Changing a nanobody at the helix and loop face of an Se/S carrier-like protein

The target is a putative Se/S carrier protein-like domain-containing protein from Thermodesulfatator, and the sequence used here may be one domain of it. The binder is a nanobody, numbered sequentially along its chain. Every structure and every effect on binding described here was computed, and none has been measured.

Target sequence: MKVILLFPSIHYVLKAEKILKKEGVNLDLVPVPKEISSDCGMALEIKKDDLPLALKTLASKNLKPSSCQEKTPQGYQEVIL
Starting nanobody sequence: QVQLQESGGGLVQAGGSLRLSCVASGRTSYLDVNVWFRQAPGKERKFVAAILGGDTFYAESVKGRFTISRDNAKNTVHLQMNSLKPEDTAVYYCHSENEEKDEKYWGKGTQVTVSS

A model of the two together, with the target as the first chain:
């Protein structure tokens, strides 16, 4: 199960990627899916099981995704942060 | 409106080099973020490299082999691709954003094919 983390800009996406890679979180940088409205065109994809660690790690650097979306068989569904 | 045009793709043997260019034309302000993505056949489009405010970022699979750079005078972004491997075969897309105006631009892509 995968989730995507949305941020207000590509600058924040790239900052978050660097922080999470340093913590050992496996991730991909991907275009925001066309089904999702977002302020920028790139997002950060991780396993759902890594979400608690990812959020804790980002928070320690004063960084918070603007939204988190889970890919389901029916499309994308917002995960309450 | 901004238009992005990629060039420099082609067929190359493994171990070879290519230099991709992405030229921005039209009303060109605030395109401070430039990204290369690539899409292999049957795969999703994935990040390759980005340049933002003088800082550069690379996918792990291309670190040490690819170099992104920007020529602001010519509104051009380059991707120097060295030590090419067959797994680098993909259509390479240039992407740029104007974050203030919520404008996102994509080029049409340029094919890179690396033969063994």
């Amino acid at each position: 199960m995968k989730v995507i983390l949305l941020f207000p800009s590509i600058h924040y996406v790239l900052k978050a990627e660097k922080i999470l890679k340093k913590e050992g979180v496996n991730l991909d940088l991907v275009p925001v899916p066309k089904e999702i409205s977002s302020d920028c065109g790139m997002a950060l994809e991780i396993k759902k099981d890594d979400l608690p660690l990812a959020l804790k790690t980002l928070a320690s650097k004063n960084l918070k995704p603007s939204s988190c979306q889970e890919k389901t068989p029916q499309g994308y569904q917002e995960v309450i942060l | 409106q901004v238009q992005l045009q990629e060039s420099g793709g082609g067929l190359v043997q493994a171990g070879g080099s290519l230099r991709l260019s992405c030229v921005a034309s039209g009303r060109t302000s605030y395109l401070d973020v430039n990204v290369w993505f690539r899409q292999a056949p049957g795969k999703e489009r994935k990040f390759v490299a980005a340049i933002l405010g003088g800082d550069t970022f690379y996918a792990e699979s291309v670190k040490g082999r690819f170099t992104i750079s920007r020529d602001n005078a010519k509104n051009t972004v380059h991707l120097q691709m060295n030590s090419l491997k067959p797994e680098d075969t993909a259509v390479y897309y240039c992407h740029s954003e104007n974050e203030e105006k919520d404008e996102k631009y994509w080029g049409k892509g340029t094919q890179v094919t690396v033969s063994s």

The site joins three kinds of surface. A helix offers I10, H11, L14, E17, K18 and K21; neighboring strands offer the greasy residues L29, V30, P31 and M42; and loops contribute S9, D39, C40 and G41. In the starting model, nanobody framework residues F37, R45, F47 and W106 cover the strand side. V33 in CDR1 and L52 and F57 in CDR2 face the helix, while E97, E99 and K104 in CDR3 reach the helix start and the loops. Each mutant below is compared with the parent sequence, meaning the best design up to that point.

1. What happens if two aliphatic residues facing the helix both become phenylalanine, V33F + L52F? In the parent sequence, V33 sits against the target's I10 and L52 against its H11. The mutant ranks far worse, and the parent sequence stays. The model does not settle on a reliable placement, so there are no new contacts to read. Crowding by two larger side chains is a plausible cause, but the pair cannot be separated.

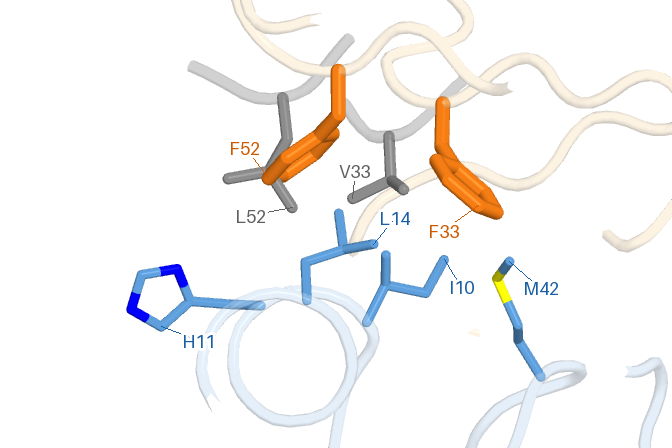
Close-up of V33F and L52F near target residues I10, H11, L14 and M42, with the old side chains gray, the new ones orange and the target blue. Dashes in these pictures mark polar contacts in a single prediction; a bond that most other predictions lack is treated as absent in the text.

2. Can CDR2 and CDR3 each take a smaller or more flexible side chain, F57M + E99S? F57 lies on the target's L14, while E99 touches S9 and its side chain hydrogen-bonds to the backbone of I10. The predicted effect is negative, and the parent sequence is kept. Again no trustworthy pose emerges. The mutant gives up an aromatic ring and a negative charge at once, and either loss, or both, could be responsible.

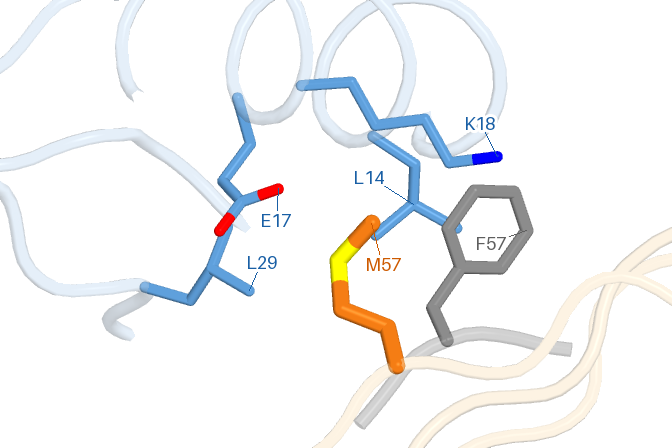
Close-up of F57M near target residues L14, E17, K18 and L29.

3. Does the charge at position 102 matter, if D102N swaps an acid for its neutral amide? D102, in CDR3, only grazes the target's S38 and D39. The mutant ranks better, so N102 enters the parent sequence. Its contacts are as slight as before. Since D39 is itself acidic, the likely gain is relief from two negative charges lying near each other.

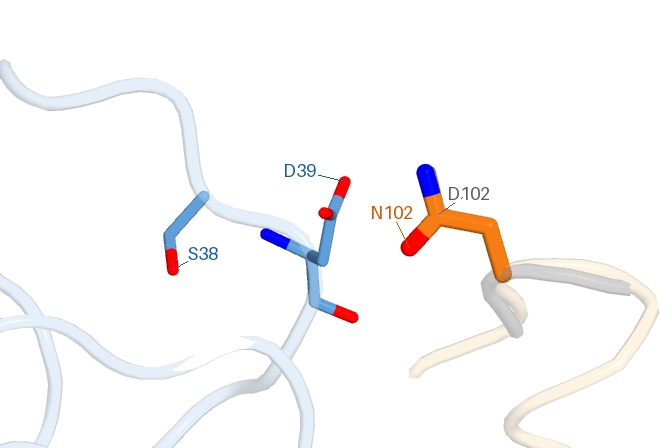
Close-up of D102N near target residues S38 and D39.

4. Would an aromatic ring serve better than a charged chain at position 104, as in K104F? K104 hydrogen-bonds through its side chain to the backbone of the target's S38 and rests on C40. Predicted affinity is lower, and K104 remains. F104 does lie against D39 and C40, but it cannot replace the polar link to S38, which probably costs more here than the ring returns.

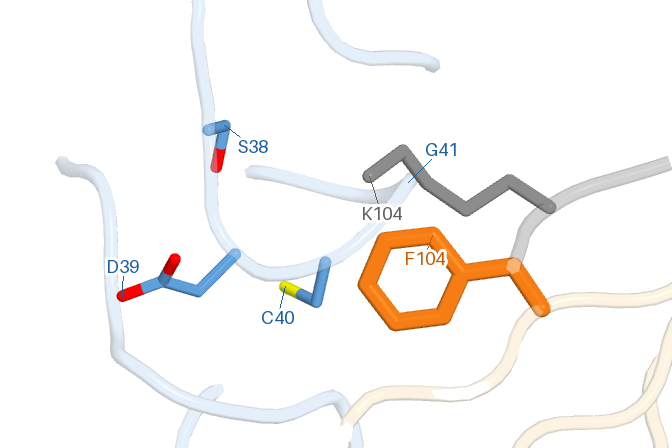
Close-up of K104F near target residues S38, D39, C40 and G41.

5. Can a greasy side chain replace the histidine at position 95, H95L? H95, in CDR3, makes only light contact with the target's G41. The mutation is predicted to be tolerated, with no clear change, so the parent sequence stays. L95 now meets I10, and the whole binder shifts: V33 reaches H11, A50 reaches L14 and D55 reaches K18, while F37, R45 and K46 lose contacts with V30, P31 and D28. These gains and losses may roughly cancel.

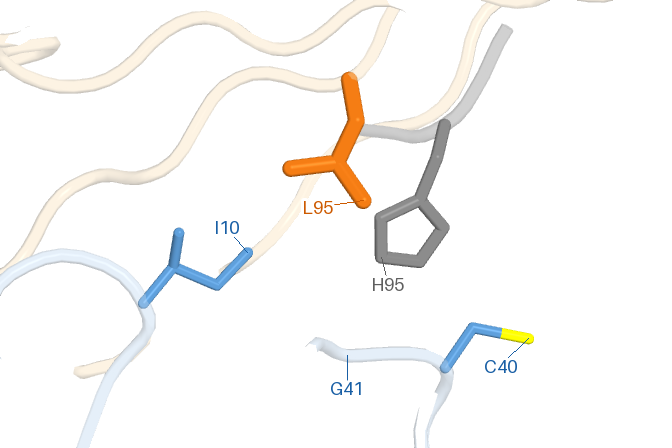
Close-up of H95L near target residues I10, C40 and G41.

6. What if three positions change together, F57G + E97D + N102H? F57 covers the target's L14. E97 touches I10 and C40, and its side chain hydrogen-bonds to the backbone of G41. N102 barely meets S38 and D39. The mutant ranks far worse and is set aside. No dependable pose is available. Glycine removes the ring entirely and aspartate is a shorter acid, so lost reach is a reasonable guess, but the blame cannot be divided.

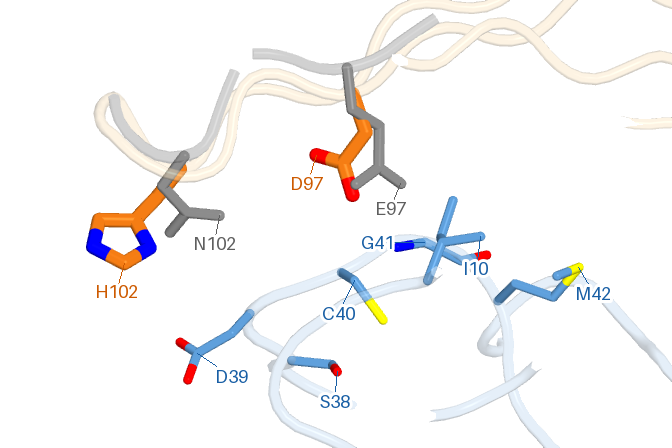
Close-up of E97D and N102H, laid onto the earlier design's pose, near target residues I10, S38, D39, C40, G41 and M42.

7. Could a long basic side chain in CDR2 exploit the acidic E17 on the target's helix, through A50R? A50 is small and only brushes L14. The mutation is predicted to be strongly damaging, and A50 stays. R50 does form a salt bridge with E17 and lies on L14. Elsewhere, however, F47 loses its backbone-to-backbone hydrogen bond with L29 and its contact with M42, and K46 leaves D28. The likeliest reading is that the bulky arginine disturbs the neighboring framework contacts.

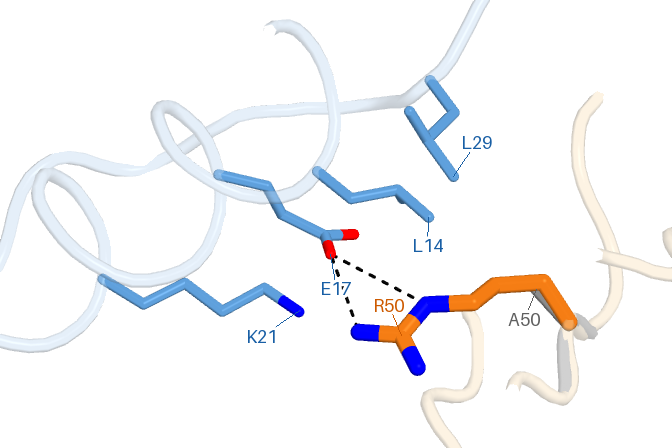
Close-up of A50R, with the old binder laid onto the new pose, near target residues L14, E17, K21 and L29.

8. Does E97 need its charge, or would a similar-sized greasy residue do, as in E97L? E97 meets the target's I10 and C40 and hydrogen-bonds to the backbone of G41. Predicted affinity falls sharply, and E97 is retained. L97 keeps I10 but loses C40 and the hydrogen bond, and nearby K104 also lets go of S38 and C40. A nonpolar side chain probably cannot satisfy the polar backbone exposed here.

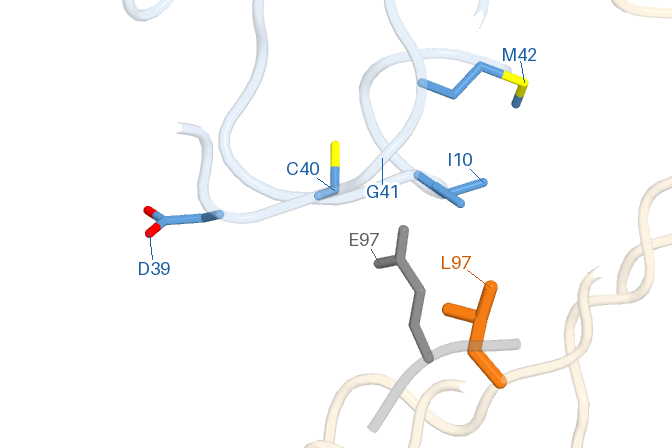
Close-up of E97L near target residues I10, D39, C40, G41 and M42.

9. How does position 52 respond to a ring on its own, L52F? L52, in CDR2, touches the target's I10 and H11. The mutant ranks worse, so leucine stays. F52 holds on to H11 but no longer meets I10, although F57 picks up K18. The larger ring seems to suit this spot less well than the compact leucine.

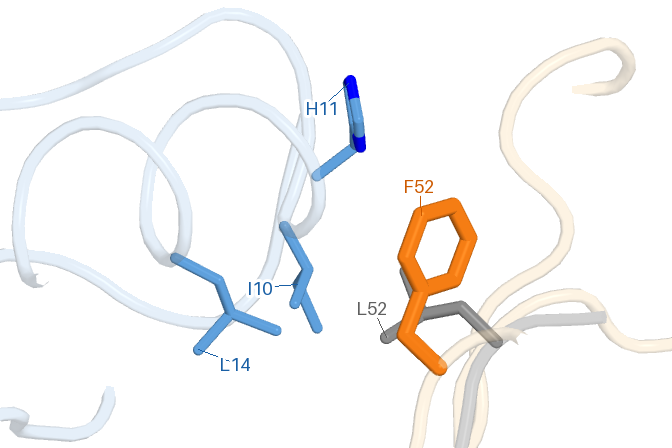
Close-up of L52F near target residues I10, H11 and L14.

10. What do three changes spread over all three CDRs do, V33P + F57W + K104Y? V33 sits on the target's I10, F57 on L14, and K104 on C40 with its hydrogen bond to the S38 backbone. This mutant ranks better, and all three mutations join the parent sequence. P33 keeps I10. W57 spans L14, E17, K18 and L29, with hydrogen bonds to E17 and to the L14 backbone. Y104 touches D39 and C40 and hydrogen-bonds to the backbone of P8. The binder also shifts, losing some strand contacts. The broad, partly polar tryptophan may help, but no single mutation can claim the gain.

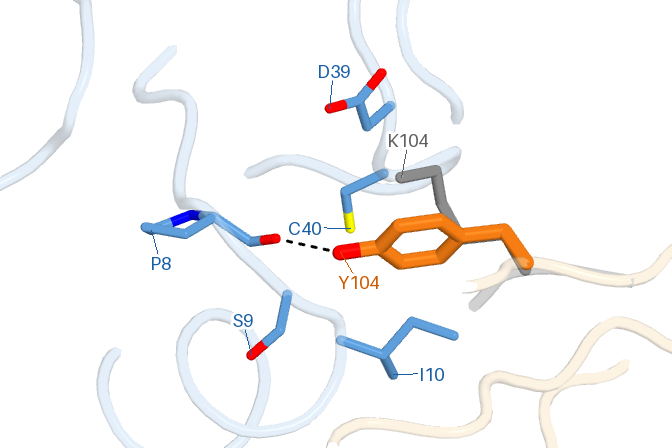
Close-up of K104Y, with the old binder laid onto the new pose, near target residues P8, S9, I10, D39 and C40.

11. With position 102 now neutral, what does a positive charge do there, N102R? N102 just brushes the target's D39. The mutation is predicted to be advantageous, and R102 is carried forward. It forms a salt bridge with D39, while F37 and R45 regain V30 and P31. Opposite charges meeting is the simplest explanation, though the other contacts move too.

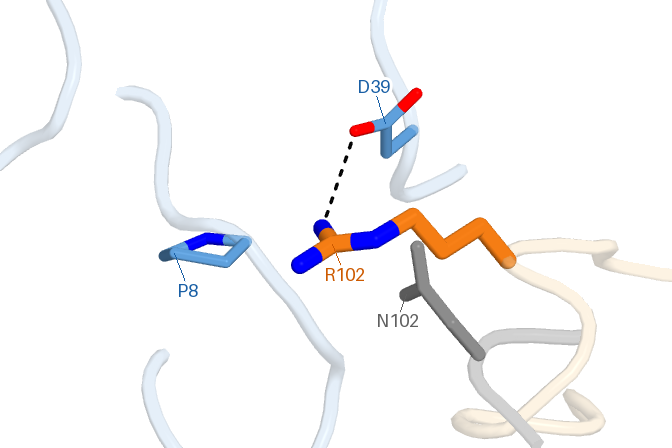
Close-up of N102R near target residues P8 and D39.

12. Can the new residues be varied further, with P33L + T56P + Y104W? P33 rests on the target's I10, T56 hardly reaches K18, and Y104 covers D39, C40 and G41. The mutant ranks far worse, leaving the parent sequence unchanged. L33 adds M42 to I10, P56 has no lasting contact, and W104 touches the same residues as tyrosine did. V35, R45 and A50 each lose a contact. The contacts at the mutated positions do not explain so large a drop.

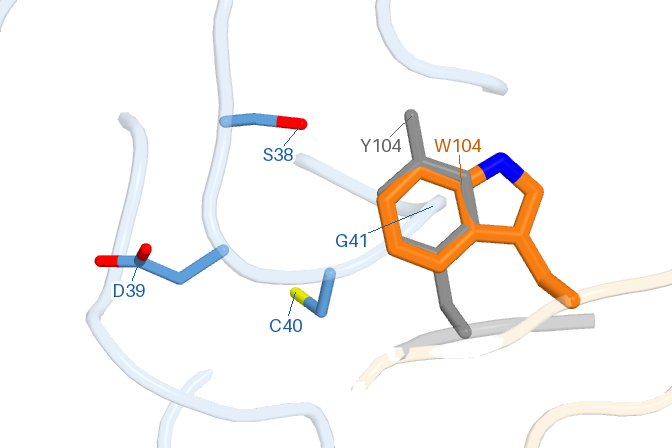
Close-up of Y104W near target residues S38, D39, C40 and G41.

13. Does the hydroxyl on Y104 earn its place, if Y104F removes it? Y104 lies against the target's D39, C40 and G41. The outcome is essentially level, and tyrosine is kept. F104 covers S9, I10, D39 and C40. F47 and W57 gain M42 and L29, while F37, R45 and W106 lose strand contacts. The aromatic ring appears to matter more than the hydroxyl in this setting.

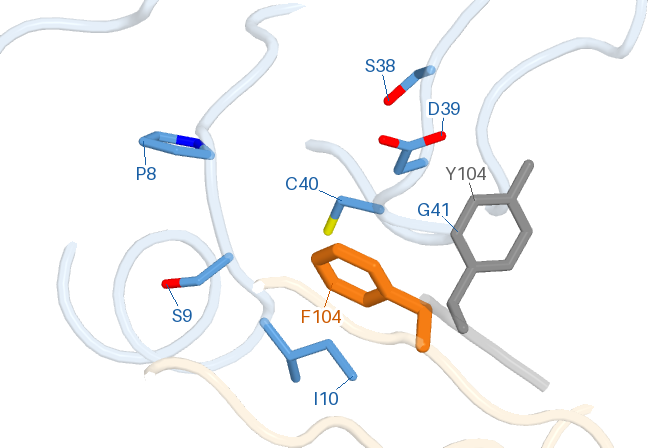
Close-up of Y104F near target residues P8, S9, I10, S38, D39, C40 and G41.

14. Could a large aromatic with a polar tip stand in for the acid at position 97, E97Y? E97 now touches the target's S9 and I10 and hydrogen-bonds to the I10 backbone. The predicted effect is strongly negative, and E97 stays. Y97 meets S9, I10 and H11, so it has no shortage of contact, but the hydrogen bond is gone and E99 loses its own link to S9. Losing the acid is the probable cause.

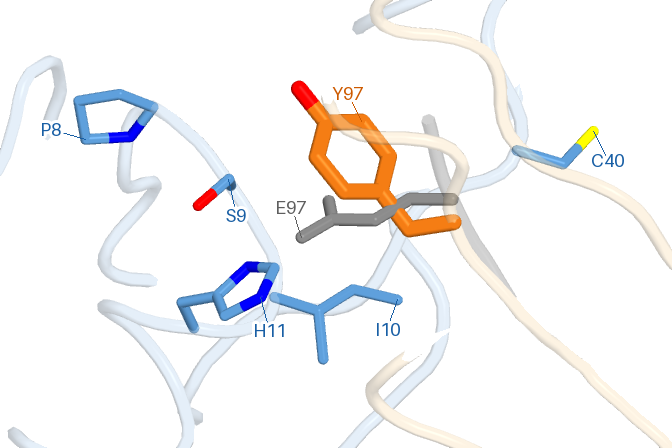
Close-up of E97Y near target residues P8, S9, I10, H11 and C40.

15. Would an acid be welcome in CDR1, as P33E? P33 sits on the target's I10. The mutant ranks far worse, and proline remains. E33 touches I10 and H11 and even hydrogen-bonds to the H11 backbone. That bond evidently does not compensate in the prediction, perhaps because a charge is poorly placed beside greasy I10.

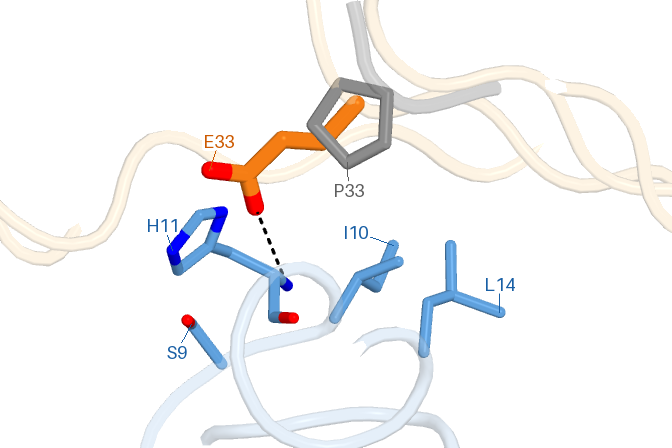
Close-up of P33E near target residues S9, I10, H11 and L14.

16. How much does the salt bridge at position 102 contribute, if R102T deletes it? R102 rests on the target's D39 and pairs with its charge. Predicted affinity hardly moves, so the parent sequence keeps arginine. T102 has no lasting contact, yet F47, W57 and H95 gain M42, L29 and I10, while V35, F37 and R45 each lose a contact. The salt bridge may be worth little overall, or its loss may be offset elsewhere.

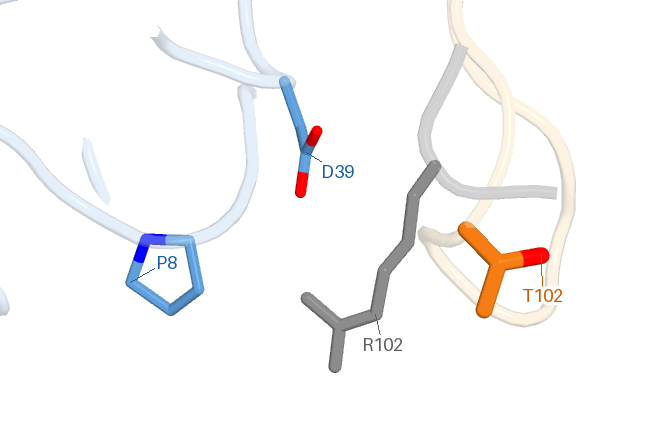
Close-up of R102T near target residues P8 and D39.

17. Can two side chains at the edges be trimmed, Y58F + H95N? Y58 scarcely touches the target's K21, and H95 lies on G41. The mutant ranks worse and is not adopted. F58 loses its faint contact, N95 only skims I10, and R45 and W106 both leave P31. Asparagine is smaller than histidine and lacks its ring, which may matter, but the pair leaves the cause open.

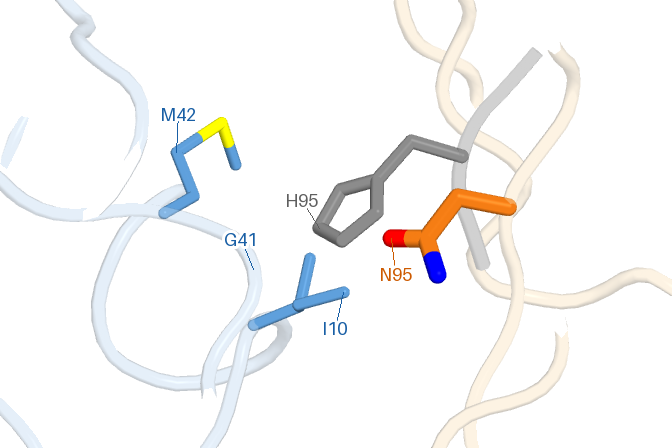
Close-up of H95N near target residues I10, G41 and M42.

18. What happens when two mutations already seen singly are combined, R102T + Y104F? R102 pairs with the target's D39, and Y104 covers D39, C40 and G41. The mutant ranks better, and both mutations enter the parent sequence. T102 stands clear of the target, while F104 lies on S9, I10, D39 and C40. F47, W57 and H95 gain M42, L29 and I10. Each mutation alone was about neutral, and the contacts do not show why the pair does better.

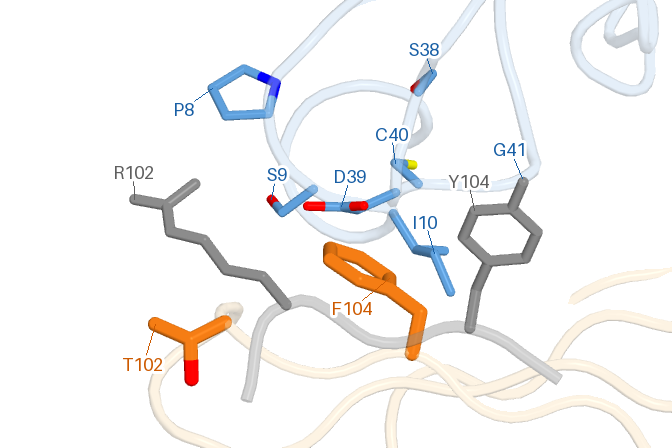
Close-up of Y104F and R102T near target residues P8, S9, I10, S38, D39, C40 and G41.

This last mutant is the overall best, and it ranks far better than the starting nanobody. It differs from it by V33P, F57W, D102T and K104F.

Final nanobody sequence: QVQLQESGGGLVQAGGSLRLSCVASGRTSYLDPNVWFRQAPGKERKFVAAILGGDTWYAESVKGRFTISRDNAKNTVHLQMNSLKPEDTAVYYCHSENEEKTEFYWGKGTQVTVSS

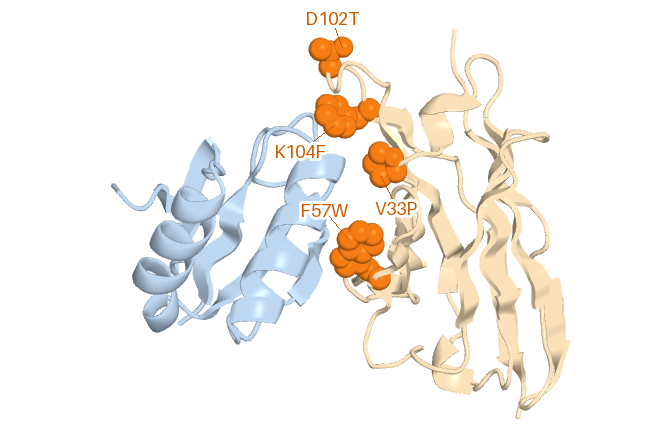
The whole final complex, with the target pale blue, the binder pale orange and the side chains that differ from the start shown as orange spheres.

What does this target want from a binder? The predictions favor an acid at nanobody position 97, where glutamate can hydrogen-bond to the exposed backbone around the target's I10 and H11. Leucine and tyrosine each fail there alone, so greasy or aromatic contact is no substitute. Against the helix, they favor leucine at 52 over phenylalanine, and a small alanine at 50 rather than arginine, even though arginine finds a partner in E17. Proline at 33 suits I10 better than glutamate does; its advantage over the original valine is less certain, because it arrived with other changes. Tryptophan at 57 is promising for the same reason and with the same doubt: it bridges L14, E17, K18 and L29.

Near the target's acidic D39, the predictions advise against an acid at 102. Neutral or positive residues do better, and a salt bridge is not essential. At 104, an aromatic ring works in the later designs, but phenylalanine lost to lysine in the earlier one, so its value depends on its surroundings. The framework residues F37, R45, F47 and W106 cover the target's strands and nearby loop, and are best left undisturbed. The broader lesson is that a new contact, even a salt bridge, is no guarantee of a better prediction: what it displaces counts as well.